# Side-chain choices in a minibinder for an SRPBCC family protein

The target is an SRPBCC family protein from Cyanobacteriota.

Target sequence: MILNFSFKLLAEGGKLLCQFSLYKTYRVVTTVPVDIVWRKLINLADMSWHPLFSQTDLPKGLIPKPGLIFQVVTRLTPIPIRVFVENVKPRELLSIRLLAIPGIEQRITYQIESTLCGSYISYSITLRGWLSPFIWWLIKPYSIKVADELVNAAAKFIY

Starting binder sequence: SEIEEILEIVKKMAIRMKQLVEENGDDFEVDPEEVLKNVREDLEKYPSQEFFNFLRILKKFLQ

Every structure and binding outcome described here is a computed prediction, not a measurement.

## The loop after helix 1 and the C-terminal end

Engineered into the starting binder, the p.Phe28Trp mutation is predicted to tighten binding greatly. Binder Phe28, in the loop after helix 1, lies against target Phe20, Leu22 and Pro133. Tryptophan keeps these partners, reaches target Ser21, Ser132 and Trp136, and forms a hydrogen bond to the Ser21 backbone. Its larger ring and its NH donor, which phenylalanine lacks, probably account for the gain. This design becomes the baseline.

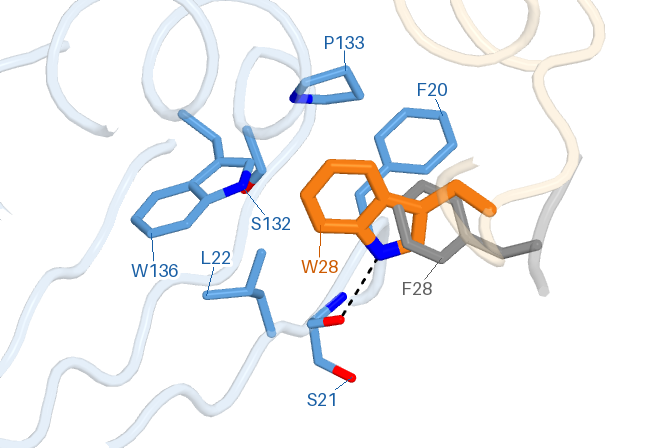
The p.Phe28Trp site, with the old side chain in gray, the new one in orange, and target Phe20, Ser21, Leu22, Ser132, Pro133 and Trp136 in blue. In every panel, a dashed line is a polar contact in that particular model; only those that persist from model to model count as bonds in the text.

The p.Leu62Phe design is assessed next, and its modelled binding is stronger than that of the baseline. Just beyond helix 3, binder Leu62 only grazes target Phe134, whereas phenylalanine settles against Phe134, Trp137 and Leu138. The ring seems to cover this hydrophobic patch better. The binder also shifts, bringing its Met17 and Asn24 onto target Trp137. The baseline now carries Trp28 and Phe62.

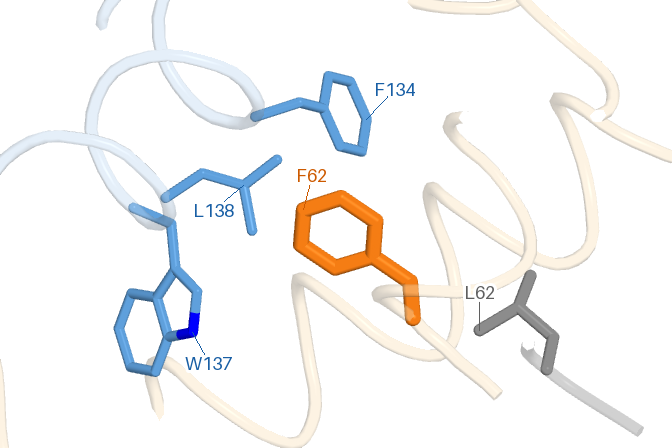
The p.Leu62Phe site beside target Phe134, Trp137 and Leu138, with the old binder overlaid on the new pose.

In silico, the affinity of the p.Trp28Phe design declines sharply relative to the baseline. In the shifted pose, binder Trp28 rests only on target Pro133, and phenylalanine touches both Pro133 and Leu22. The contacts therefore do not explain the loss, although it agrees with the earlier preference for tryptophan. Trp28 stays.

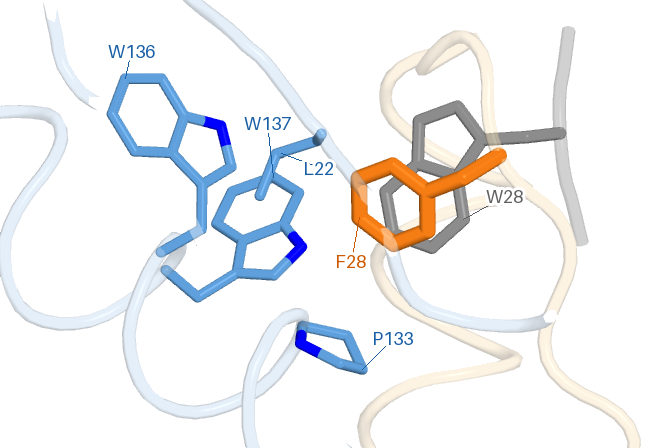
The p.Trp28Phe site beside target Leu22, Pro133, Trp136 and Trp137, with the old binder overlaid on the new pose.

## The faces of helices 2 and 3

For p.Asp42Ser against the baseline, the prediction is far worse binding. In the baseline, Asp42 of binder helix 2 lies against target Pro102 and forms hydrogen bonds to Trp130 and the Gly103 backbone. Serine merely brushes target Leu16, and the binder shifts. A short hydroxyl side chain apparently cannot replace the carboxylate, so Asp42 is kept.

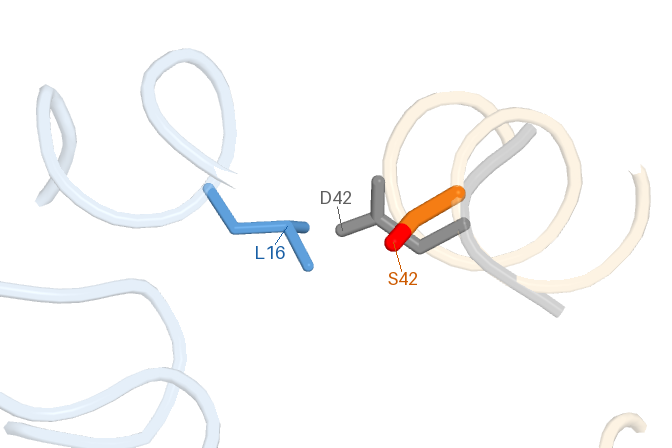
The p.Asp42Ser site near target Leu16, with the old binder overlaid on the new pose.

Compared with the baseline, p.Leu58Phe is predicted to reduce affinity greatly. Leu58, in binder helix 3, lightly touches target Leu131, Phe134, Ile135 and Leu138. Phenylalanine sits more firmly on Phe134, Ile135 and Leu138, but binder Phe62 loses its contact with Leu138. The new ring may compete with Phe62 for the same patch, and it is not carried forward.

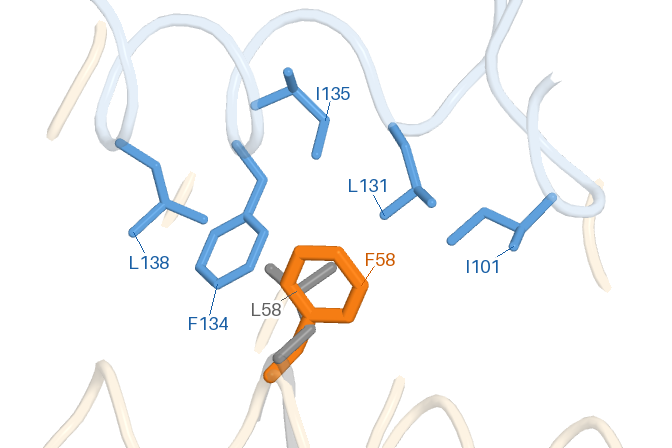
The p.Leu58Phe site among target Ile101, Leu131, Phe134, Ile135 and Leu138.

The p.Asp42Thr mutation in the binder is expected to lower affinity. Threonine ends up against target Leu16 in a shifted pose, without the hydrogen bonds to target Gly103 and Trp130. The penalty is smaller than with serine, but both designs suggest that aspartate helps hold the binder in register. The baseline is unchanged.

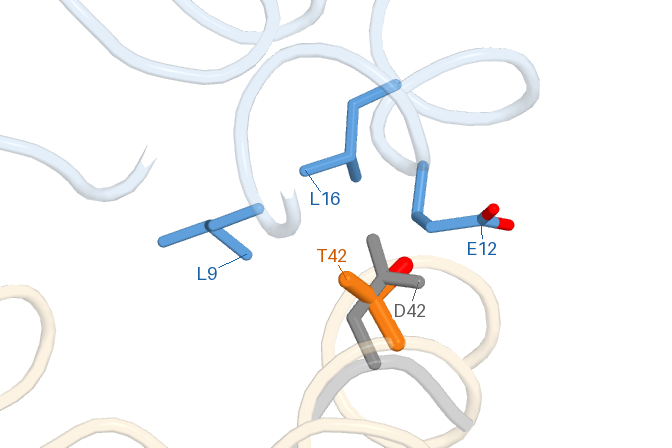
The p.Asp42Thr site near target Leu9, Glu12 and Leu16, with the old binder overlaid on the new pose.

## The loop and the near end of helix 2

Introduced into the baseline, p.Trp28Met is predicted to loosen binding greatly. Binder Trp28 rests on target Pro133, but the methionine design cannot be placed reliably on the target, so its contacts are unknown. Taken with the phenylalanine result, this suggests that the position needs more than hydrophobicity, perhaps the broad, rigid indole. Trp28 is retained.

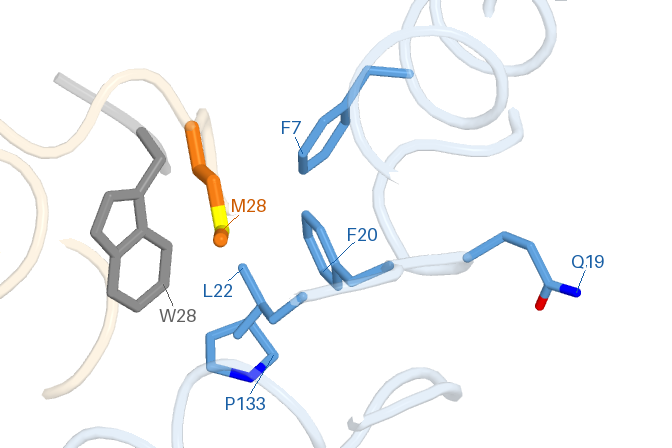
The p.Trp28Met site with target Phe7, Gln19, Phe20, Leu22 and Pro133.

For the p.Glu34Ala design, computed binding is much weaker than that of the baseline. Glu34, in binder helix 2, only skims target Cys18, while alanine contacts target Leu10. Farther along the helix, binder Asp42 loses its hydrogen bond to the target Gly103 backbone, so the cost may be indirect. Glu34 stays.

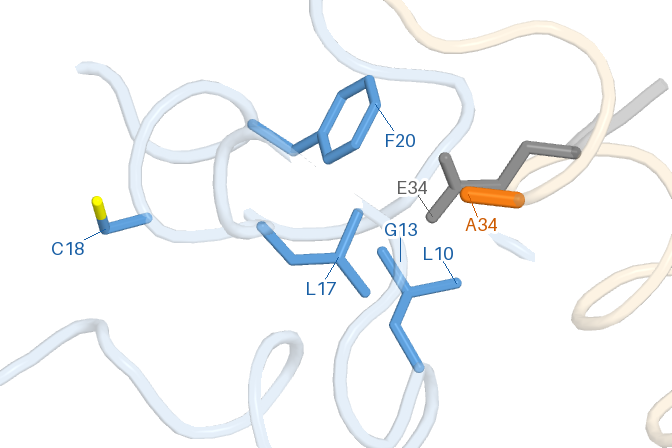
The p.Glu34Ala site with target Leu10, Gly13, Leu17, Cys18 and Phe20.

## Around target Trp130 and Phe134

With p.Leu55Phe, modelled affinity falls far below that of the baseline. Leu55, in binder helix 3, makes light contact with target Trp130 and Leu131, and the mutant yields no dependable binding geometry. The ring may be too bulky for this site or for the binder's own core, since light contact need not mean spare room. Leu55 is kept.

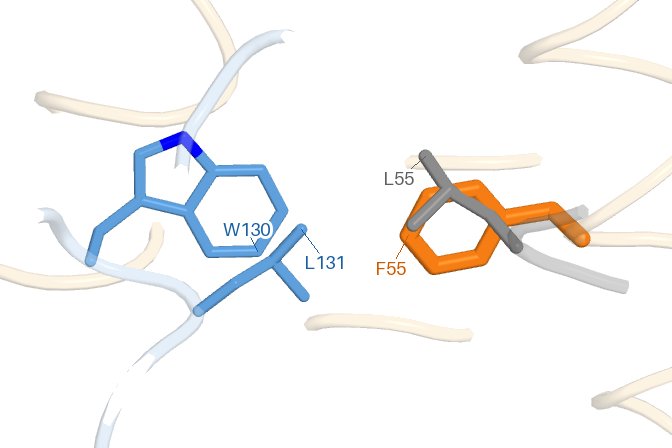
The p.Leu55Phe design overlaid on the earlier pose, beside target Trp130 and Leu131.

Setting p.Asn38Pro against the baseline gives much worse predicted binding. Binder Asn38 lies against target Trp130, whereas the proline design has no well-defined position on the target. Proline lacks the backbone NH needed for helical hydrogen bonding and probably distorts helix 2. The mutation is dropped.

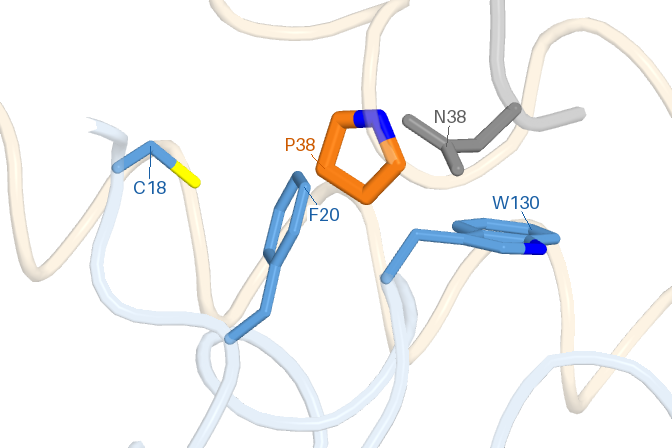
The p.Asn38Pro design overlaid on the earlier pose, beside target Cys18, Phe20 and Trp130.

Relative to the baseline, p.Met13Glu is predicted to reduce affinity steeply. Both side chains reach from binder helix 1 to target Phe134, but with glutamate the pose shifts. Binder Val10, Phe61 and Phe62 lose target Trp130, Thr77 and Leu138, respectively. A charge is costly to withdraw from water onto a hydrophobic surface, which may explain the disturbance. Met13 remains.

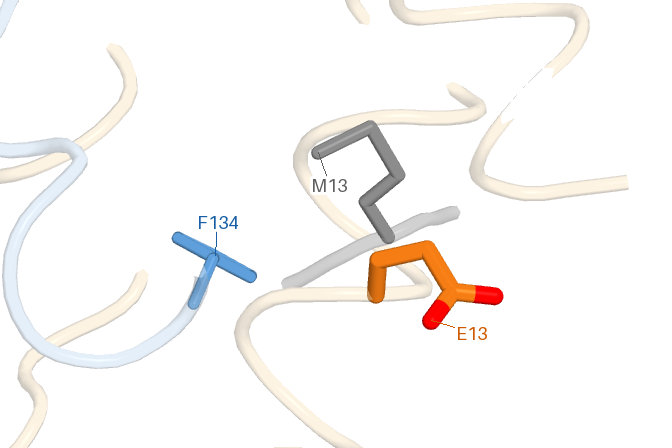
The p.Met13Glu site beside target Phe134.

In binder helix 3, p.Phe51Trp is expected to lower affinity greatly. Phe51 rests on target Pro102, while tryptophan meets target Trp130 instead. The pose shifts, and binder Val10, Met13 and Met17 lose target Trp130, Phe134 and Trp137, respectively. The larger ring may push helix 1 out of place. Phe51 is retained.

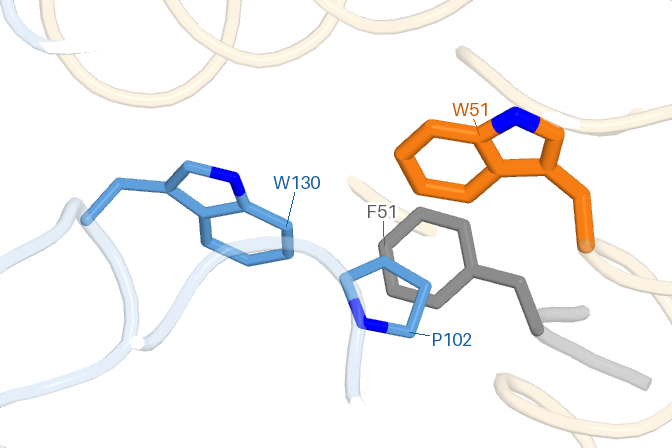
The p.Phe51Trp site with target Pro102 and Trp130.

Built into the baseline, the p.Val39Ala mutation is predicted to tighten binding. Valine and alanine at this position in binder helix 2 both touch target Trp130, and no other contact changes to explain the result. Alanine favors helices more than branched valine does, and it may also leave more room for the target's ring. Ala39 joins Trp28 and Phe62 in the baseline.

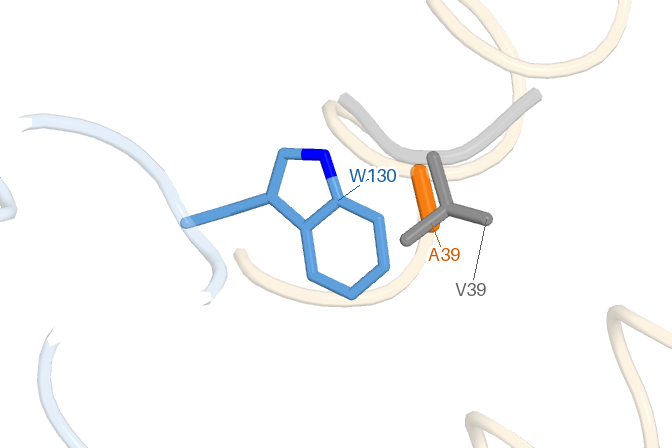
The p.Val39Ala site beside target Trp130.

The next design carries p.Leu58Tyr, and its predicted binding is weaker than that of the new baseline. Tyrosine exchanges leucine's glancing contacts along the target helix for firmer ones with target Thr77 and Leu138, and binder Phe51 gains target Trp130 and Leu131. Added contact evidently does not ensure a better design. As with phenylalanine, an aromatic ring may crowd this site, and Leu58 stays.

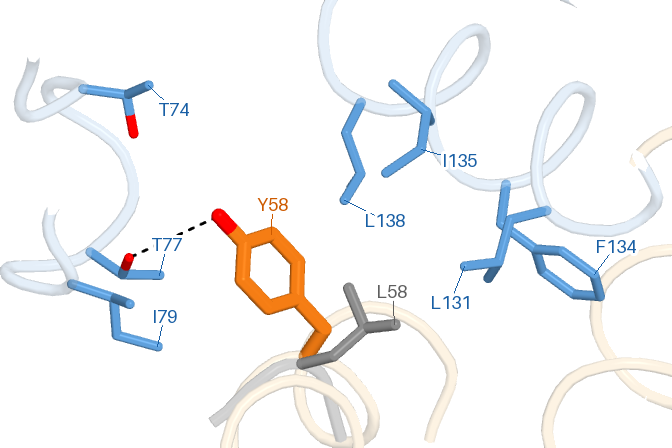
The p.Leu58Tyr site among target Thr77, Ile79, Leu131, Phe134, Ile135 and Leu138.

## Connecting loops and neighboring helices

In silico, the affinity of the p.Tyr46Val design is about on par with the baseline. Binder Tyr46, in the loop between helices 2 and 3, touches target Pro102, while valine has no lasting target contact. The tyrosine contact seems dispensable, perhaps because binder Asp42 and Phe51 also cover Pro102. The baseline keeps Tyr46.

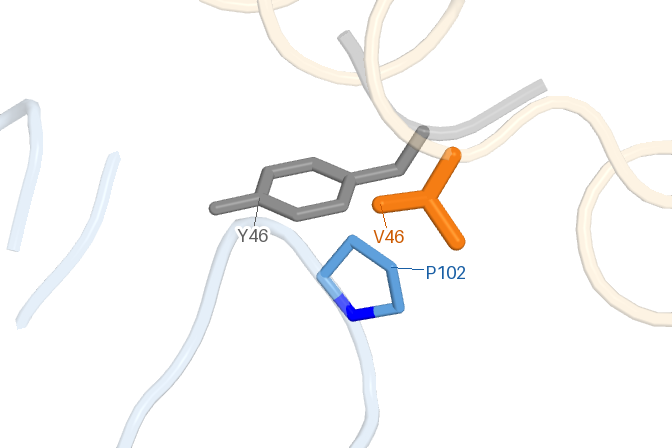
The p.Tyr46Val site near target Pro102.

The comparison of p.Ala39Pro with the baseline predicts far worse binding. Binder Ala39 sits against target Trp130, but the proline design adopts a different pose in which residue 39 just grazes target Phe7. As at position 38, proline probably disrupts helix 2. Ala39 is kept.

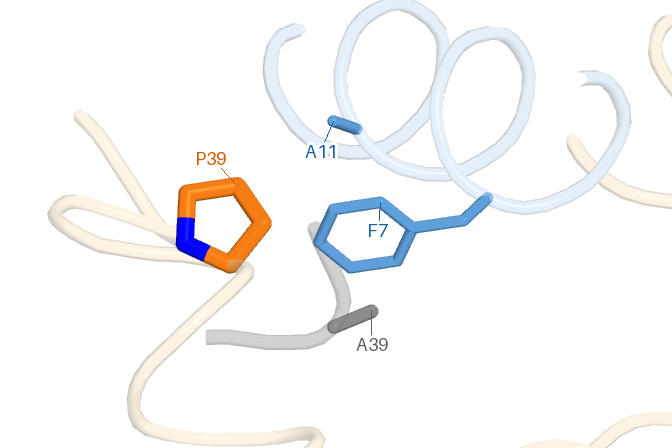
The p.Ala39Pro site near target Phe7 and Ala11, with the old binder overlaid on the new pose.

Compared with the baseline, p.Leu55Gln is predicted to reduce affinity severely. Binder Leu55 now nestles against target Trp130 and Leu131, and with glutamine no trustworthy pose emerges. Glutamine is similar in size but polar, whereas phenylalanine is nonpolar but larger, so both shape and hydrophobicity appear to matter. Leu55 remains.

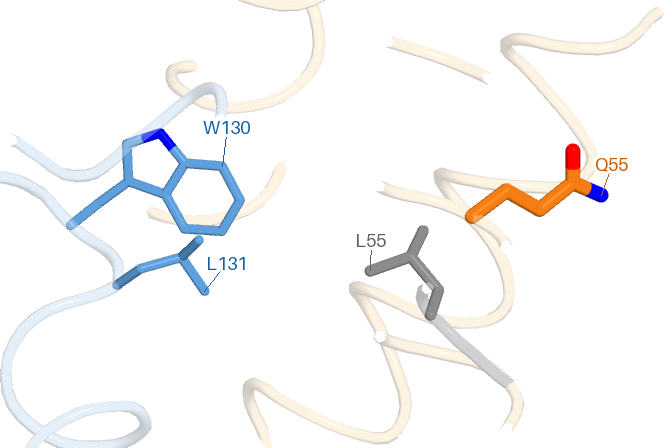
The p.Leu55Gln site with target Trp130 and Leu131.

Near the binder's C terminus, p.Phe62Ala is expected to lower affinity. Phe62 covers target Phe134, Trp137 and Leu138, while alanine makes no persistent contact. Binder Val30 gains target Pro133, apparently too little to compensate. Together with the leucine comparison, this suggests that a large ring is needed to reach the patch. Phe62 stays.

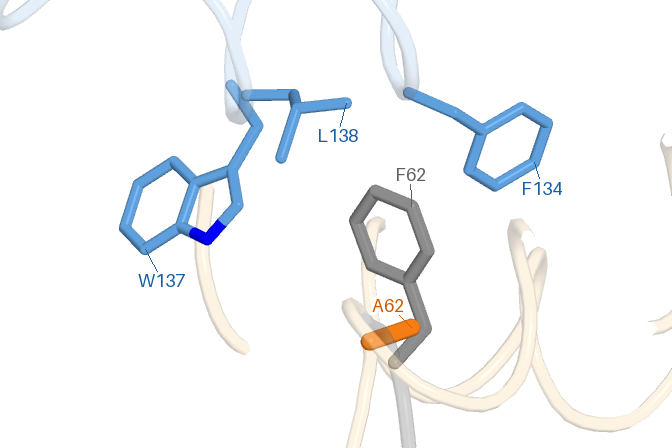
The p.Phe62Ala site beside target Phe134, Trp137 and Leu138.

Engineered into the baseline, p.Glu29Phe is predicted to leave binding about the same. Neither side chain at this binder loop position engages the target consistently, although binder Val30 again gains target Pro133. An aromatic ring seems to offer little without a surface to rest on, and the mutation is not adopted.

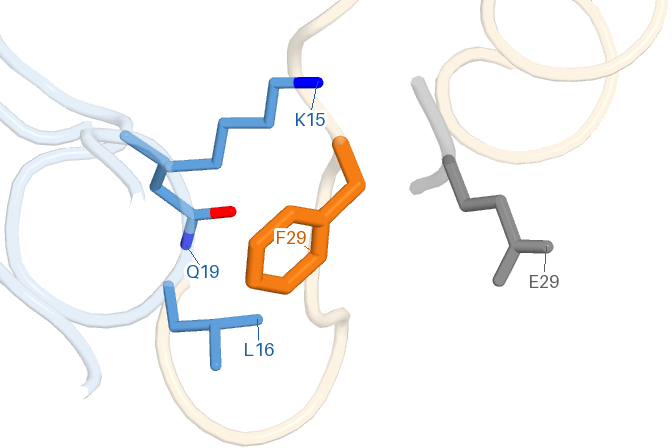
The p.Glu29Phe site with target Lys15, Leu16 and Gln19.

## The whole interface

The best design overall is p.Phe28Trp + p.Val39Ala + p.Leu62Phe. It is predicted to bind far better than the starting binder, and its interface is modelled with confidence.

Final binder sequence: SEIEEILEIVKKMAIRMKQLVEENGDDWEVDPEEVLKNAREDLEKYPSQEFFNFLRILKKFFQ

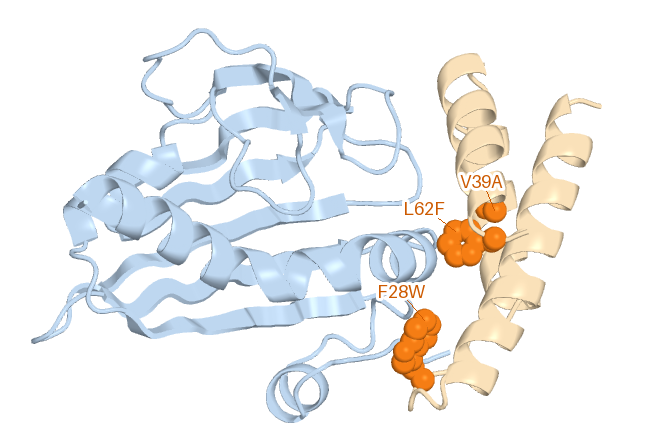
The final complex, with the target in pale blue, the binder in pale orange, and the side chains of p.Phe28Trp + p.Val39Ala + p.Leu62Phe as orange spheres.

The predictions favor a largely hydrophobic binder face around target Trp130 and the helix that follows it. Binder Val10, Val35, Asn38, Ala39 and Leu55 surround Trp130, with alanine preferred at 39 and leucine at 55. Binder Met13, Met17 and Phe62 cover target Phe134, and the ring at 62 extends to target Trp137 and Leu138. Of the residues tried, tryptophan does best at binder position 28, beside target Pro133. Binder Asp42 supplies the polar anchor to target Gly103 and Trp130, and Glu34 is favored over alanine despite its slight contact.

The predictions disfavor larger aromatic side chains at binder positions 51, 55 and 58, proline at 38 or 39, glutamate at 13, glutamine at 55, and serine or threonine at 42. Loop positions 29 and 46 tolerate the mutations tried. Overall, the favored binder has large rings at 28 and 62, aspartate at 42, and unbroken helices without added bulk on the face that meets the target.